Scientist: The target is bL21, a protein of the large ribosomal subunit from Bacillota, and the binder is a nanobody.

Target sequence: MYAVIVTGGKQFKVSEGDELEVEKLDAQVGDKVEIQYILKVDGEGMSTQTGVVTAEVLEHGKGDKIVVFKYKAKKNERRKNGHRQPFTRIRITSIA

Starting nanobody: QVQLVESGGGSVQAGGSLRLSCAASGYTYIIAFMAWFRQAPGKGDERVAVIRRSDGSTNYADSVKGRFTISQDNAKNTVYLQMNSLKPEDTALYYCASLRLIEEYIYKLNWGQGTQVTVSS

Computed backbone of the complex, before any changes:
Amino acid sequence: MYAVIVTGGKQFKVSEGDELEVEKLDAQVGDKVEIQYILKVDGEGMSTQTGVVTAEVLEHGKGDKIVVFKYKAKKNERRKNGHRQPFTRIRITSIA
Amino acid sequence: QVQLVESGGGSVQAGGSLRLSCAASGYTYIIAFMAWFRQAPGKGDERVAVIRRSDGSTNYADSVKGRFTISQDNAKNTVYLQMNSLKPEDTALYYCASLRLIEEYIYKLNWGQGTQVTVSS
């Protein structure tokens, strides 16, 4: 069984027990959140009924740069500052 | 912040009734939904009832439909859970929760200490 959620403009296929990094949420580590899913797929098939996943906030952090590229060996270069993207790690605890 | 205080728990015989109350204080205007959860021994959390503050619409877990009723008194910032026809499997720690919108379709839960309900056969 899995559900599809949308957060930070991205879709995620999630199952109970999954951990994932999403765009930073306004919540504290240890908080529980409810996320309305757009669809659910189980042993009986796909459902478009509205429902929720519950998740626990595990940590906040800043990830690696969101653009990973390999320059050719040499060129007139633009420097990229090492800005990390803020993220929240969550664990899916239930899908209803 | 929002503070939630539950009351009304206790012991009751199967077939009996209890009414739980949850008073909210603090920044209550940020609350979109109020809910009751329960945690039974050996089971995870179950949302048994939820009410939208703005229009009073409700939803219930299948396990309690027809037996439990959530209601609200927004003038007192209080929600209630009327529990009728109680069964031993309703034995659980009951939590009141508030849900604040933090992102489109994502709500942060805030909850109180809980109140114990014990239903003996």
């Amino acid at each position: 069984m899995y559900a599809v959620i949308v957060t930070g403009g991205k879709q995620f296929k999630v199952s109970e027990g999954d951990e994932l990094e999403v765009e930073k949420l306004d919540a504290q580590v240890g908080d529980k959140v409810e996320i309305q899913y757009i669809l659910k797929v189980d042993g009986e098939g796909m459902s478009t009924q509205t429902g929720v996943v519950t998740a626990e906030v595990l940590e906040h952090g800043k990830g690696d740069k969101i653009v990973v590229f390999k320059y050719k060996a040499k060129k007139n270069e633009r420097r990229k500052n090492g800005h990390r993207q803020p993220f929240t790690r969550i664990r899916i605890t239930s899908i209803a | 912040q929002v503070q939630l205080v539950e009351s009304g728990g206790g012991s009751v015989q199967a077939g009996g009734s209890l009414r739980l109350s949850c008073a909210a204080s603090g920044y209550t205007y940020i609350i979109a939904f109020m809910a009751w959860f329960r945690q039974a021994p050996g089971k995870g959390d179950e949302r048994v009832a939820v009410i939208r503050r703005s229009d009073g619409s409700t939803n219930y877990a299948d396990s309690v439909k027809g037996r439990f009723t959530i209601s609200q008194d927004n003038a007192k910032n209080t929600v209630y859970l009327q529990m009728n026809s109680l069964k031993p499997e309703d034995t659980a720690l009951y939590y009141c929760a508030s849900l604040r919108l933090i992102e489109e379709y994502i709500y942060k839960l805030n909850w109180g200490q809980g109140t114990q309900v014990t239903v003996s056969s």

Where is the site?

Colleague: Mainly along the target's strand from Asp31 to Gln36, with Thr7, Gly8, Asp26 and Ala27 nearby. The nanobody's CDR3 pairs with that strand through backbone hydrogen bonds. Numbering is sequential along each chain, not by an antibody scheme. All structures and binding outcomes here are computed, not measured.

Scientist: Would I102F+L109Y be a predicted gain or loss for binding?

Colleague: A loss. In the starting CDR3, Ile102 rests against the target's Asp26, while Leu109 hydrogen-bonds to the Lys32 backbone and lies over Lys32, Val33 and Glu34. With both aromatics, the candidate has no reliable pose. The rings may be too bulky, but neither can be blamed alone.

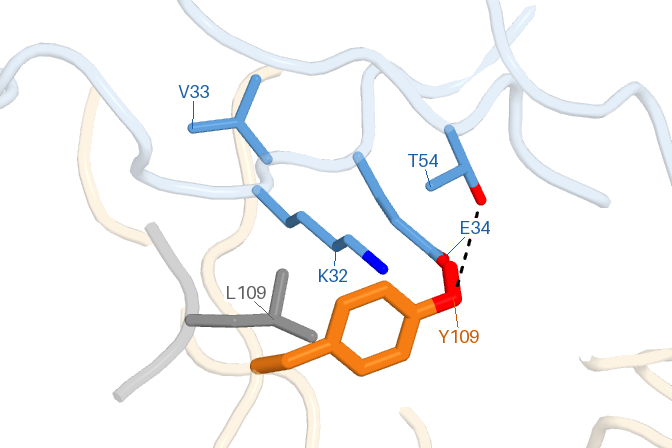
L109Y beside the target's Lys32, Val33, Glu34 and Thr54, with the old side chain gray, the new one orange and target residues blue. Here and below, any dashes link polar atoms that lie close in one sampled model; the text follows the consensus of the predictions, so the two can differ.

Scientist: Is predicted binding worse or better with L99F+I106F?

Colleague: Worse. The binder's Leu99 touches the target's Glu34, and Ile106 makes hydrophobic contact with Val33 and Ile35. The phenylalanines leave the placement uncertain, perhaps because one or both fit less well than an aliphatic side chain.

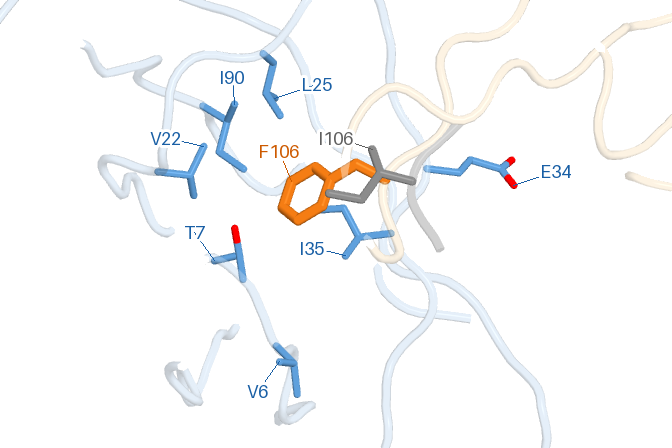
I106F among target residues including Val6, Leu25, Glu34 and Ile35.

Scientist: Would you expect E104P to help the binder engage?

Colleague: No, predicted engagement seems unaffected. Glu104 in CDR3 has no consistent target contact, and proline only grazes the target's Val6, so there is apparently little to lose. The starting nanobody remains the working design.

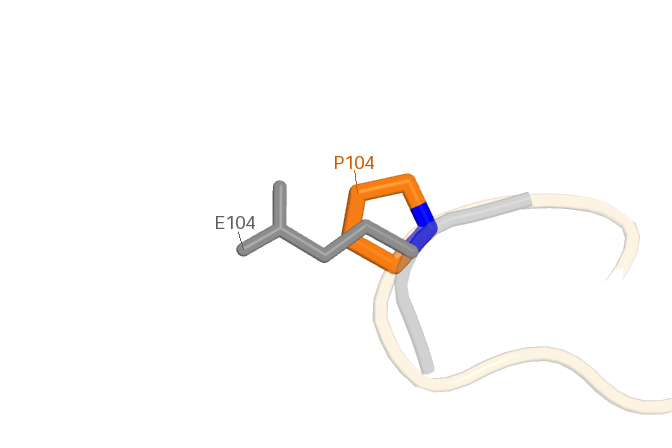
E104P, with no target residue close enough to draw.

Scientist: Should Y105L+L109I be avoided?

Colleague: No, it boosts predicted binding and becomes the working design. Like the tyrosine before it, the binder's Leu105 lies against the target's Gln36 and bonds to its backbone. Ile109 likewise keeps every contact with Lys32, Val33 and Glu34. Beta-branched isoleucine may favor strand pairing, but the contacts don't explain the gain, and neither mutation is tested alone.

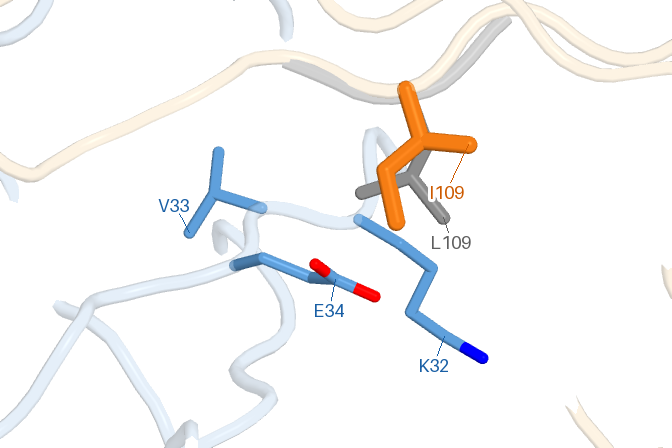
L109I against the target's Lys32, Val33 and Glu34.

Scientist: Does E103W+Y107H come out as a gain or a loss?

Colleague: A large predicted loss. The binder's Glu103 hydrogen-bonds to the target's Thr7 and the Gly8 backbone, and Tyr107 pairs backbones with Glu34. The candidate finds no dependable pose. Tryptophan cannot accept hydrogen bonds as a carboxylate does, and histidine might support the strand less well, so either could be responsible.

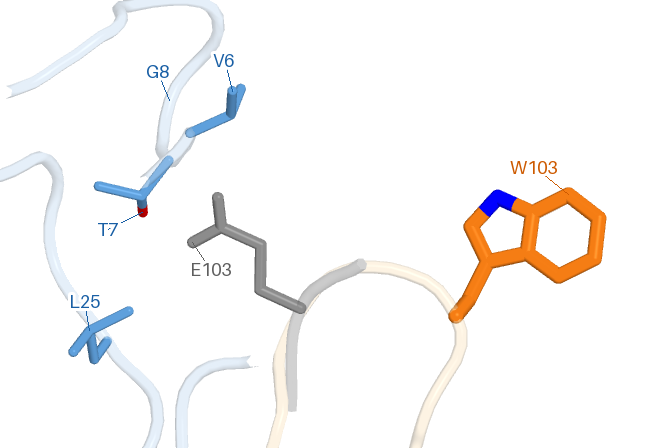
E103W laid onto the earlier pose, near the target's Val6, Thr7, Gly8 and Leu25.

Scientist: Is binding modelled as worse or better with I102N?

Colleague: Much worse. The binder's isoleucine sits against the target's Asp26, and with asparagine the complex no longer settles convincingly. Even beside an acidic residue, this position seems to need nonpolar packing that a small amide cannot supply.

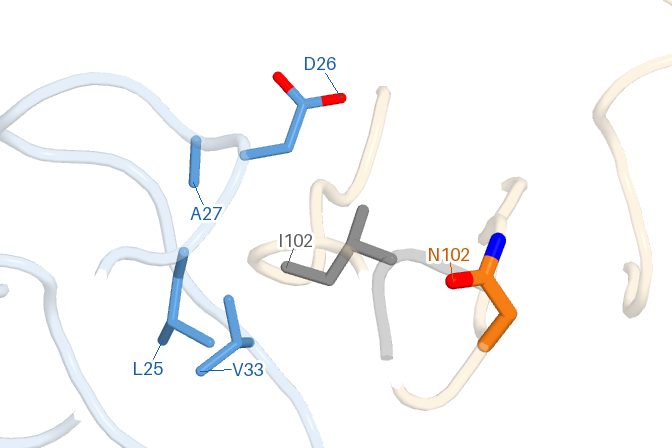
I102N overlaid on the earlier pose, beside the target's Leu25, Asp26, Ala27 and Val33.

Scientist: Would you expect I109N to help?

Colleague: No, it is predicted to hinder engagement severely. The binder's Ile109 covers the target's Lys32, Val33 and Glu34, whereas asparagine yields no trustworthy pose. It could in principle make the same backbone bond, so the likely cost is lost hydrophobic cover or a weaker preference for strand geometry.

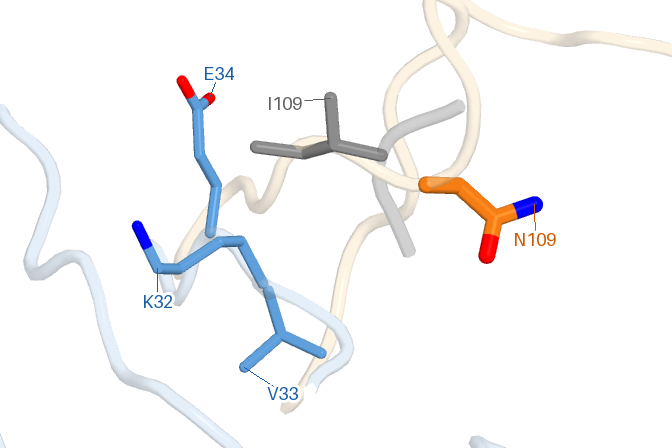
I109N placed on the earlier pose, by the target's Lys32, Val33 and Glu34.

Scientist: Is K108Y one to avoid?

Colleague: Yes, predicted binding drops sharply. Lys108 in CDR3 lies against the target's Ala27 and Asp31 and forms a salt bridge with the latter. Tyrosine has no positive charge to offer, which plausibly explains why no clear pose emerges.

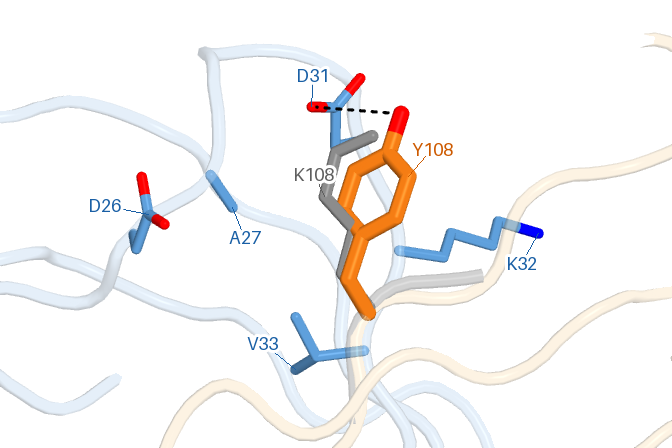
K108Y near target residues including Asp26, Ala27 and Asp31.

Scientist: Would R100K+K108T be a gain or a loss?

Colleague: A predicted loss, with the binder's placement in doubt. Its Arg100 and Lys108 form salt bridges with the target's Asp26 and Asp31, respectively. Lysine at 100 keeps the charge with less reach, while threonine at 108 removes it. I suspect the latter, given K108Y, but the pair doesn't separate them.

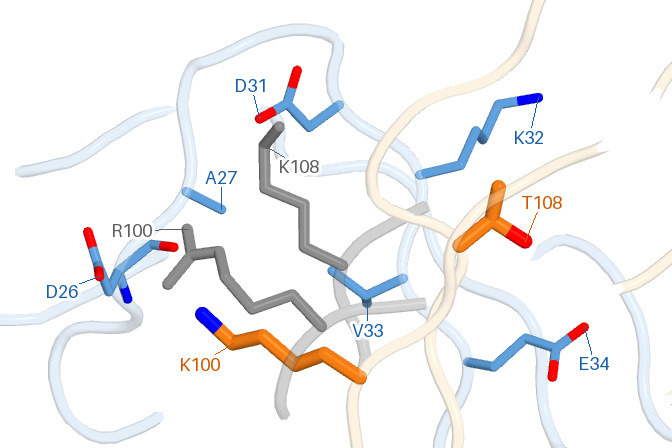
R100K+K108T laid onto the earlier pose, near target residues including Asp26 and Asp31.

Scientist: Is binding worse or better with E104D?

Colleague: Neither; the prediction is about the same. In the working design, Glu104 just brushes the target's Val6, and the shorter aspartate makes no lasting contact. That touch seems dispensable.

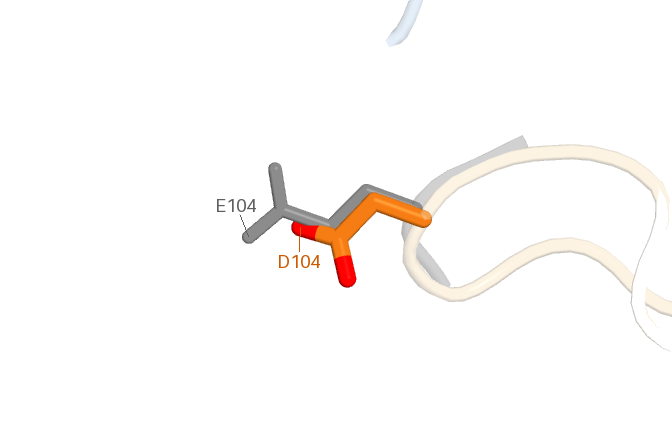
E104D, with no target residue near enough to show.

Scientist: Would you expect R100I+E103L to improve engagement?

Colleague: No, it looks essentially unchanged in the prediction, although the contacts shift. The binder's Ile100 gives up the salt bridge to the target's Asp26. Leu103 trades the hydrogen bonds to Thr7 and Gly8 for packing against Glu23 and Leu25. Meanwhile the binder's Glu104 takes over bonding to Thr7, Ile102 reaches Leu25, and Lys108 stops packing against Asp31. The new contacts may offset the lost ones. The working design stays as it is.

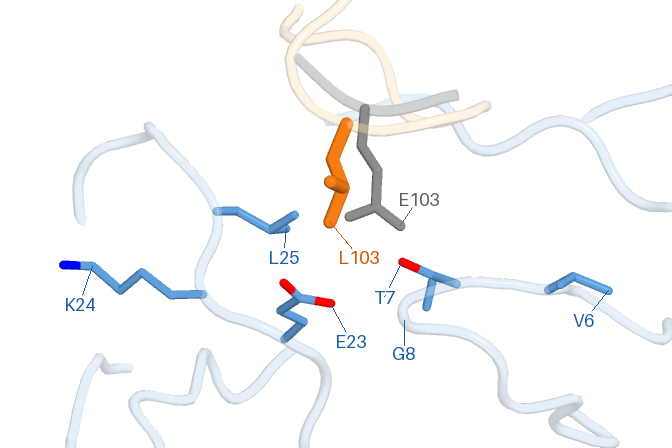
E103L among target residues including Thr7, Gly8, Glu23 and Leu25.

Scientist: Should L105K be avoided?

Colleague: Not necessarily; it is predicted to be neutral, and isn't carried forward. Lysine keeps leucine's backbone bond and packing with the target's Gln36. Tyrosine makes those contacts too, suggesting that this binder position accepts quite different side chains.

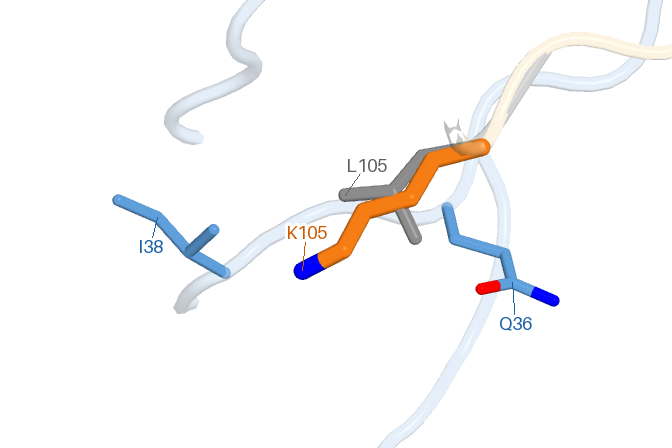
L105K beside the target's Gln36 and Ile38.

Scientist: Is L99Y+I102Y a gain or a loss?

Colleague: A heavy predicted loss. The binder's Leu99 and Ile102 lean on the target's Glu34 and Asp26, and with tyrosines there no credible pose remains. This echoes the phenylalanine candidates and hints at crowding, though every aromatic at these positions comes with a second mutation.

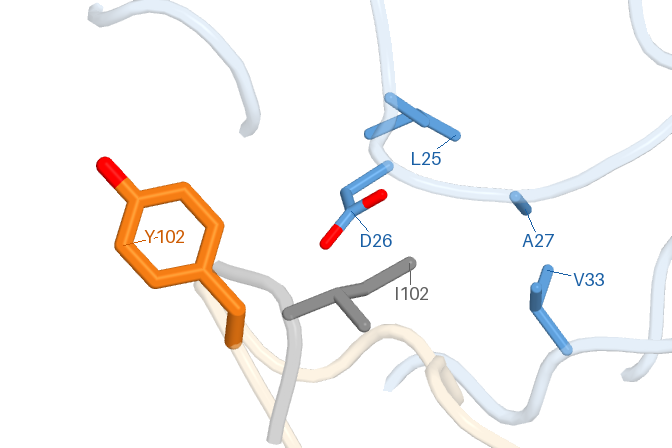
I102Y overlaid on the earlier pose, near the target's Leu25, Asp26, Ala27 and Val33.

Scientist: Does binding get worse or better with L105P?

Colleague: Far worse in the prediction, with no well-defined pose. The binder's Leu105 pairs backbones with the target's Gln36. Proline lacks the amide hydrogen and restricts the chain's angles, so it probably disrupts the pairing that tyrosine, leucine and lysine all preserve.

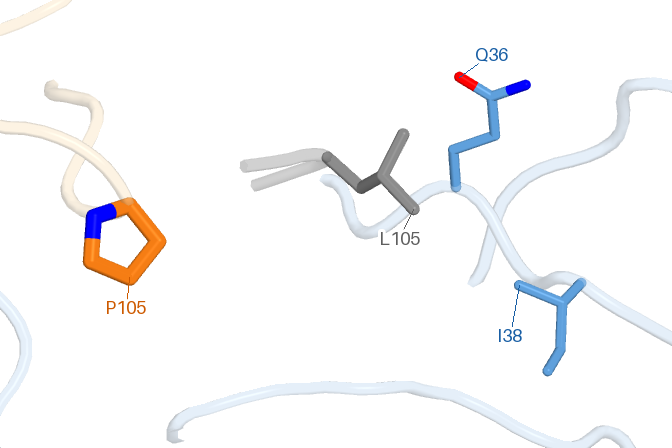
L105P placed on the earlier pose, by the target's Gln36 and Ile38.

Scientist: Would you expect F33K to help the binder engage?

Colleague: Yes, it is predicted to help greatly, and it joins the working design. The binder's Phe33, in CDR1, has no regular target contact, while lysine lightly touches the target's Glu34. A positive charge near that carboxylate may be favorable, but so faint a contact doesn't fully explain so large a gain.

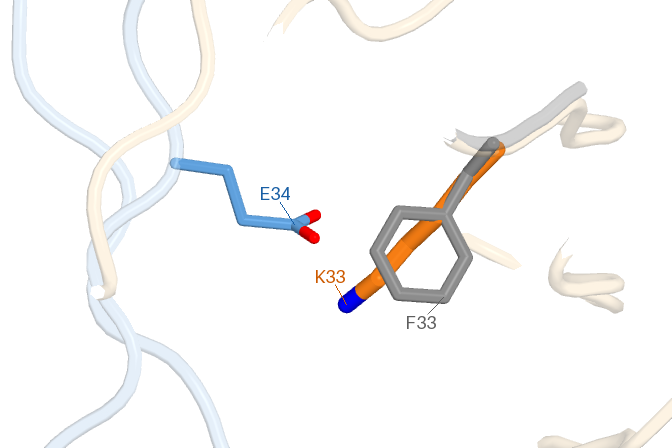
F33K in the binder, near the target's Glu34.

Scientist: Should I109F be avoided?

Colleague: Yes, predicted binding falls steeply. Yet phenylalanine keeps isoleucine's backbone bond to the target's Lys32 and its packing over Lys32, Val33 and Glu34. Salt bridges even appear, from the binder's Lys33 to Glu34 and its Asp45 to Lys32. The contacts don't account for the drop; the ring may simply fit less comfortably.

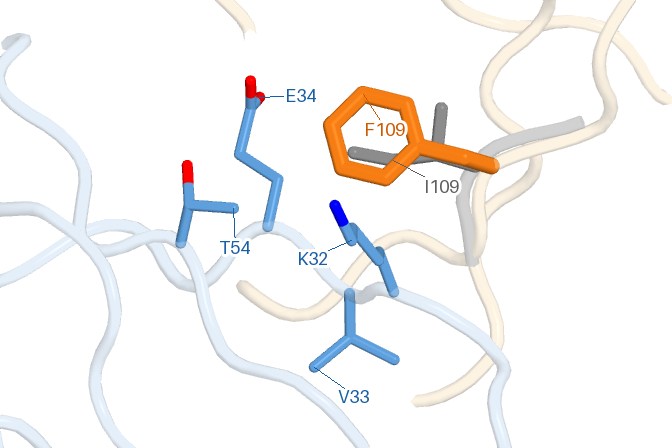
I109F against the target's Lys32, Val33, Glu34 and Thr54.

Scientist: Would L101Q be a gain or a loss?

Colleague: A predicted gain, and it is kept. Neither leucine nor glutamine holds a target contact at this CDR3 position, and the binder's Glu103 loses its bond to the target's Gly8 backbone. The contacts leave the gain unexplained, though a polar residue might suit the loop better there.

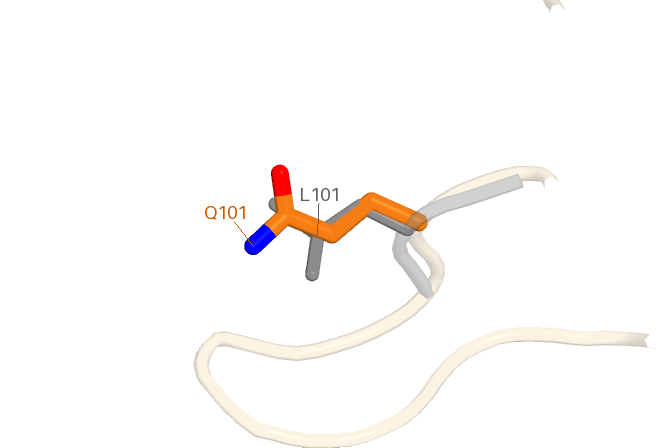
L101Q, with no target residue within drawing range.

Scientist: Which design is best overall?

Colleague: The one carrying F33K+L101Q+Y105L+L109I. It is predicted to bind far better than the start, with moderate confidence in the interface.

Final sequence: QVQLVESGGGSVQAGGSLRLSCAASGYTYIIAKMAWFRQAPGKGDERVAVIRRSDGSTNYADSVKGRFTISQDNAKNTVYLQMNSLKPEDTALYYCASLRQIEELIYKINWGQGTQVTVSS

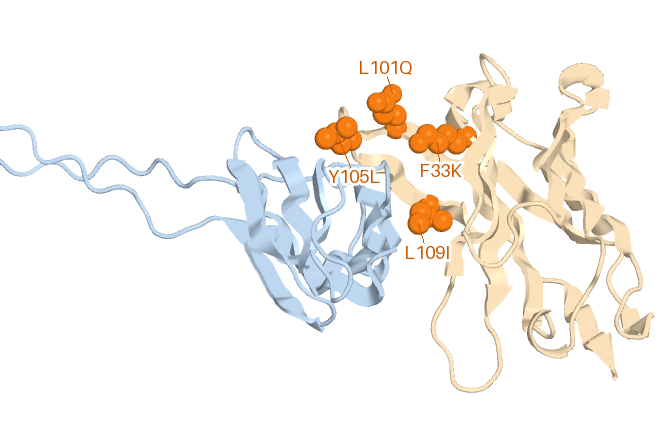
The final complex, with the target pale blue, the binder pale orange and the mutated side chains as orange spheres.

Scientist: So what does this target want from a binder?

Colleague: The predictions favor a CDR3 strand whose positions 105, 107 and 109 pair backbones with the target's Gln36, Glu34 and Lys32. They favor aliphatic side chains at binder positions 99, 102, 106 and 109, with the clearest evidence for Ile102 and Ile109. Positive charge suits the target's acidic residues: Lys108 at Asp31, and Lys33 near Glu34. In the binder's framework, Arg47 forms a salt bridge with Glu34 and touches Val52, and Trp111 rests on Lys32, though neither is varied.

The binder's Arg100 and Glu103 engage Asp26 and Thr7 but appear replaceable together when other contacts form. Position 104 is tolerant, and 101 fares better as glutamine than leucine. The predictions argue against proline at 105, asparagine at 102 or 109, phenylalanine at 109 and removing the charge at 108. Aromatics at 99, 102 and 106, and E103W+Y107H, also look unfavorable, on evidence from paired mutations only.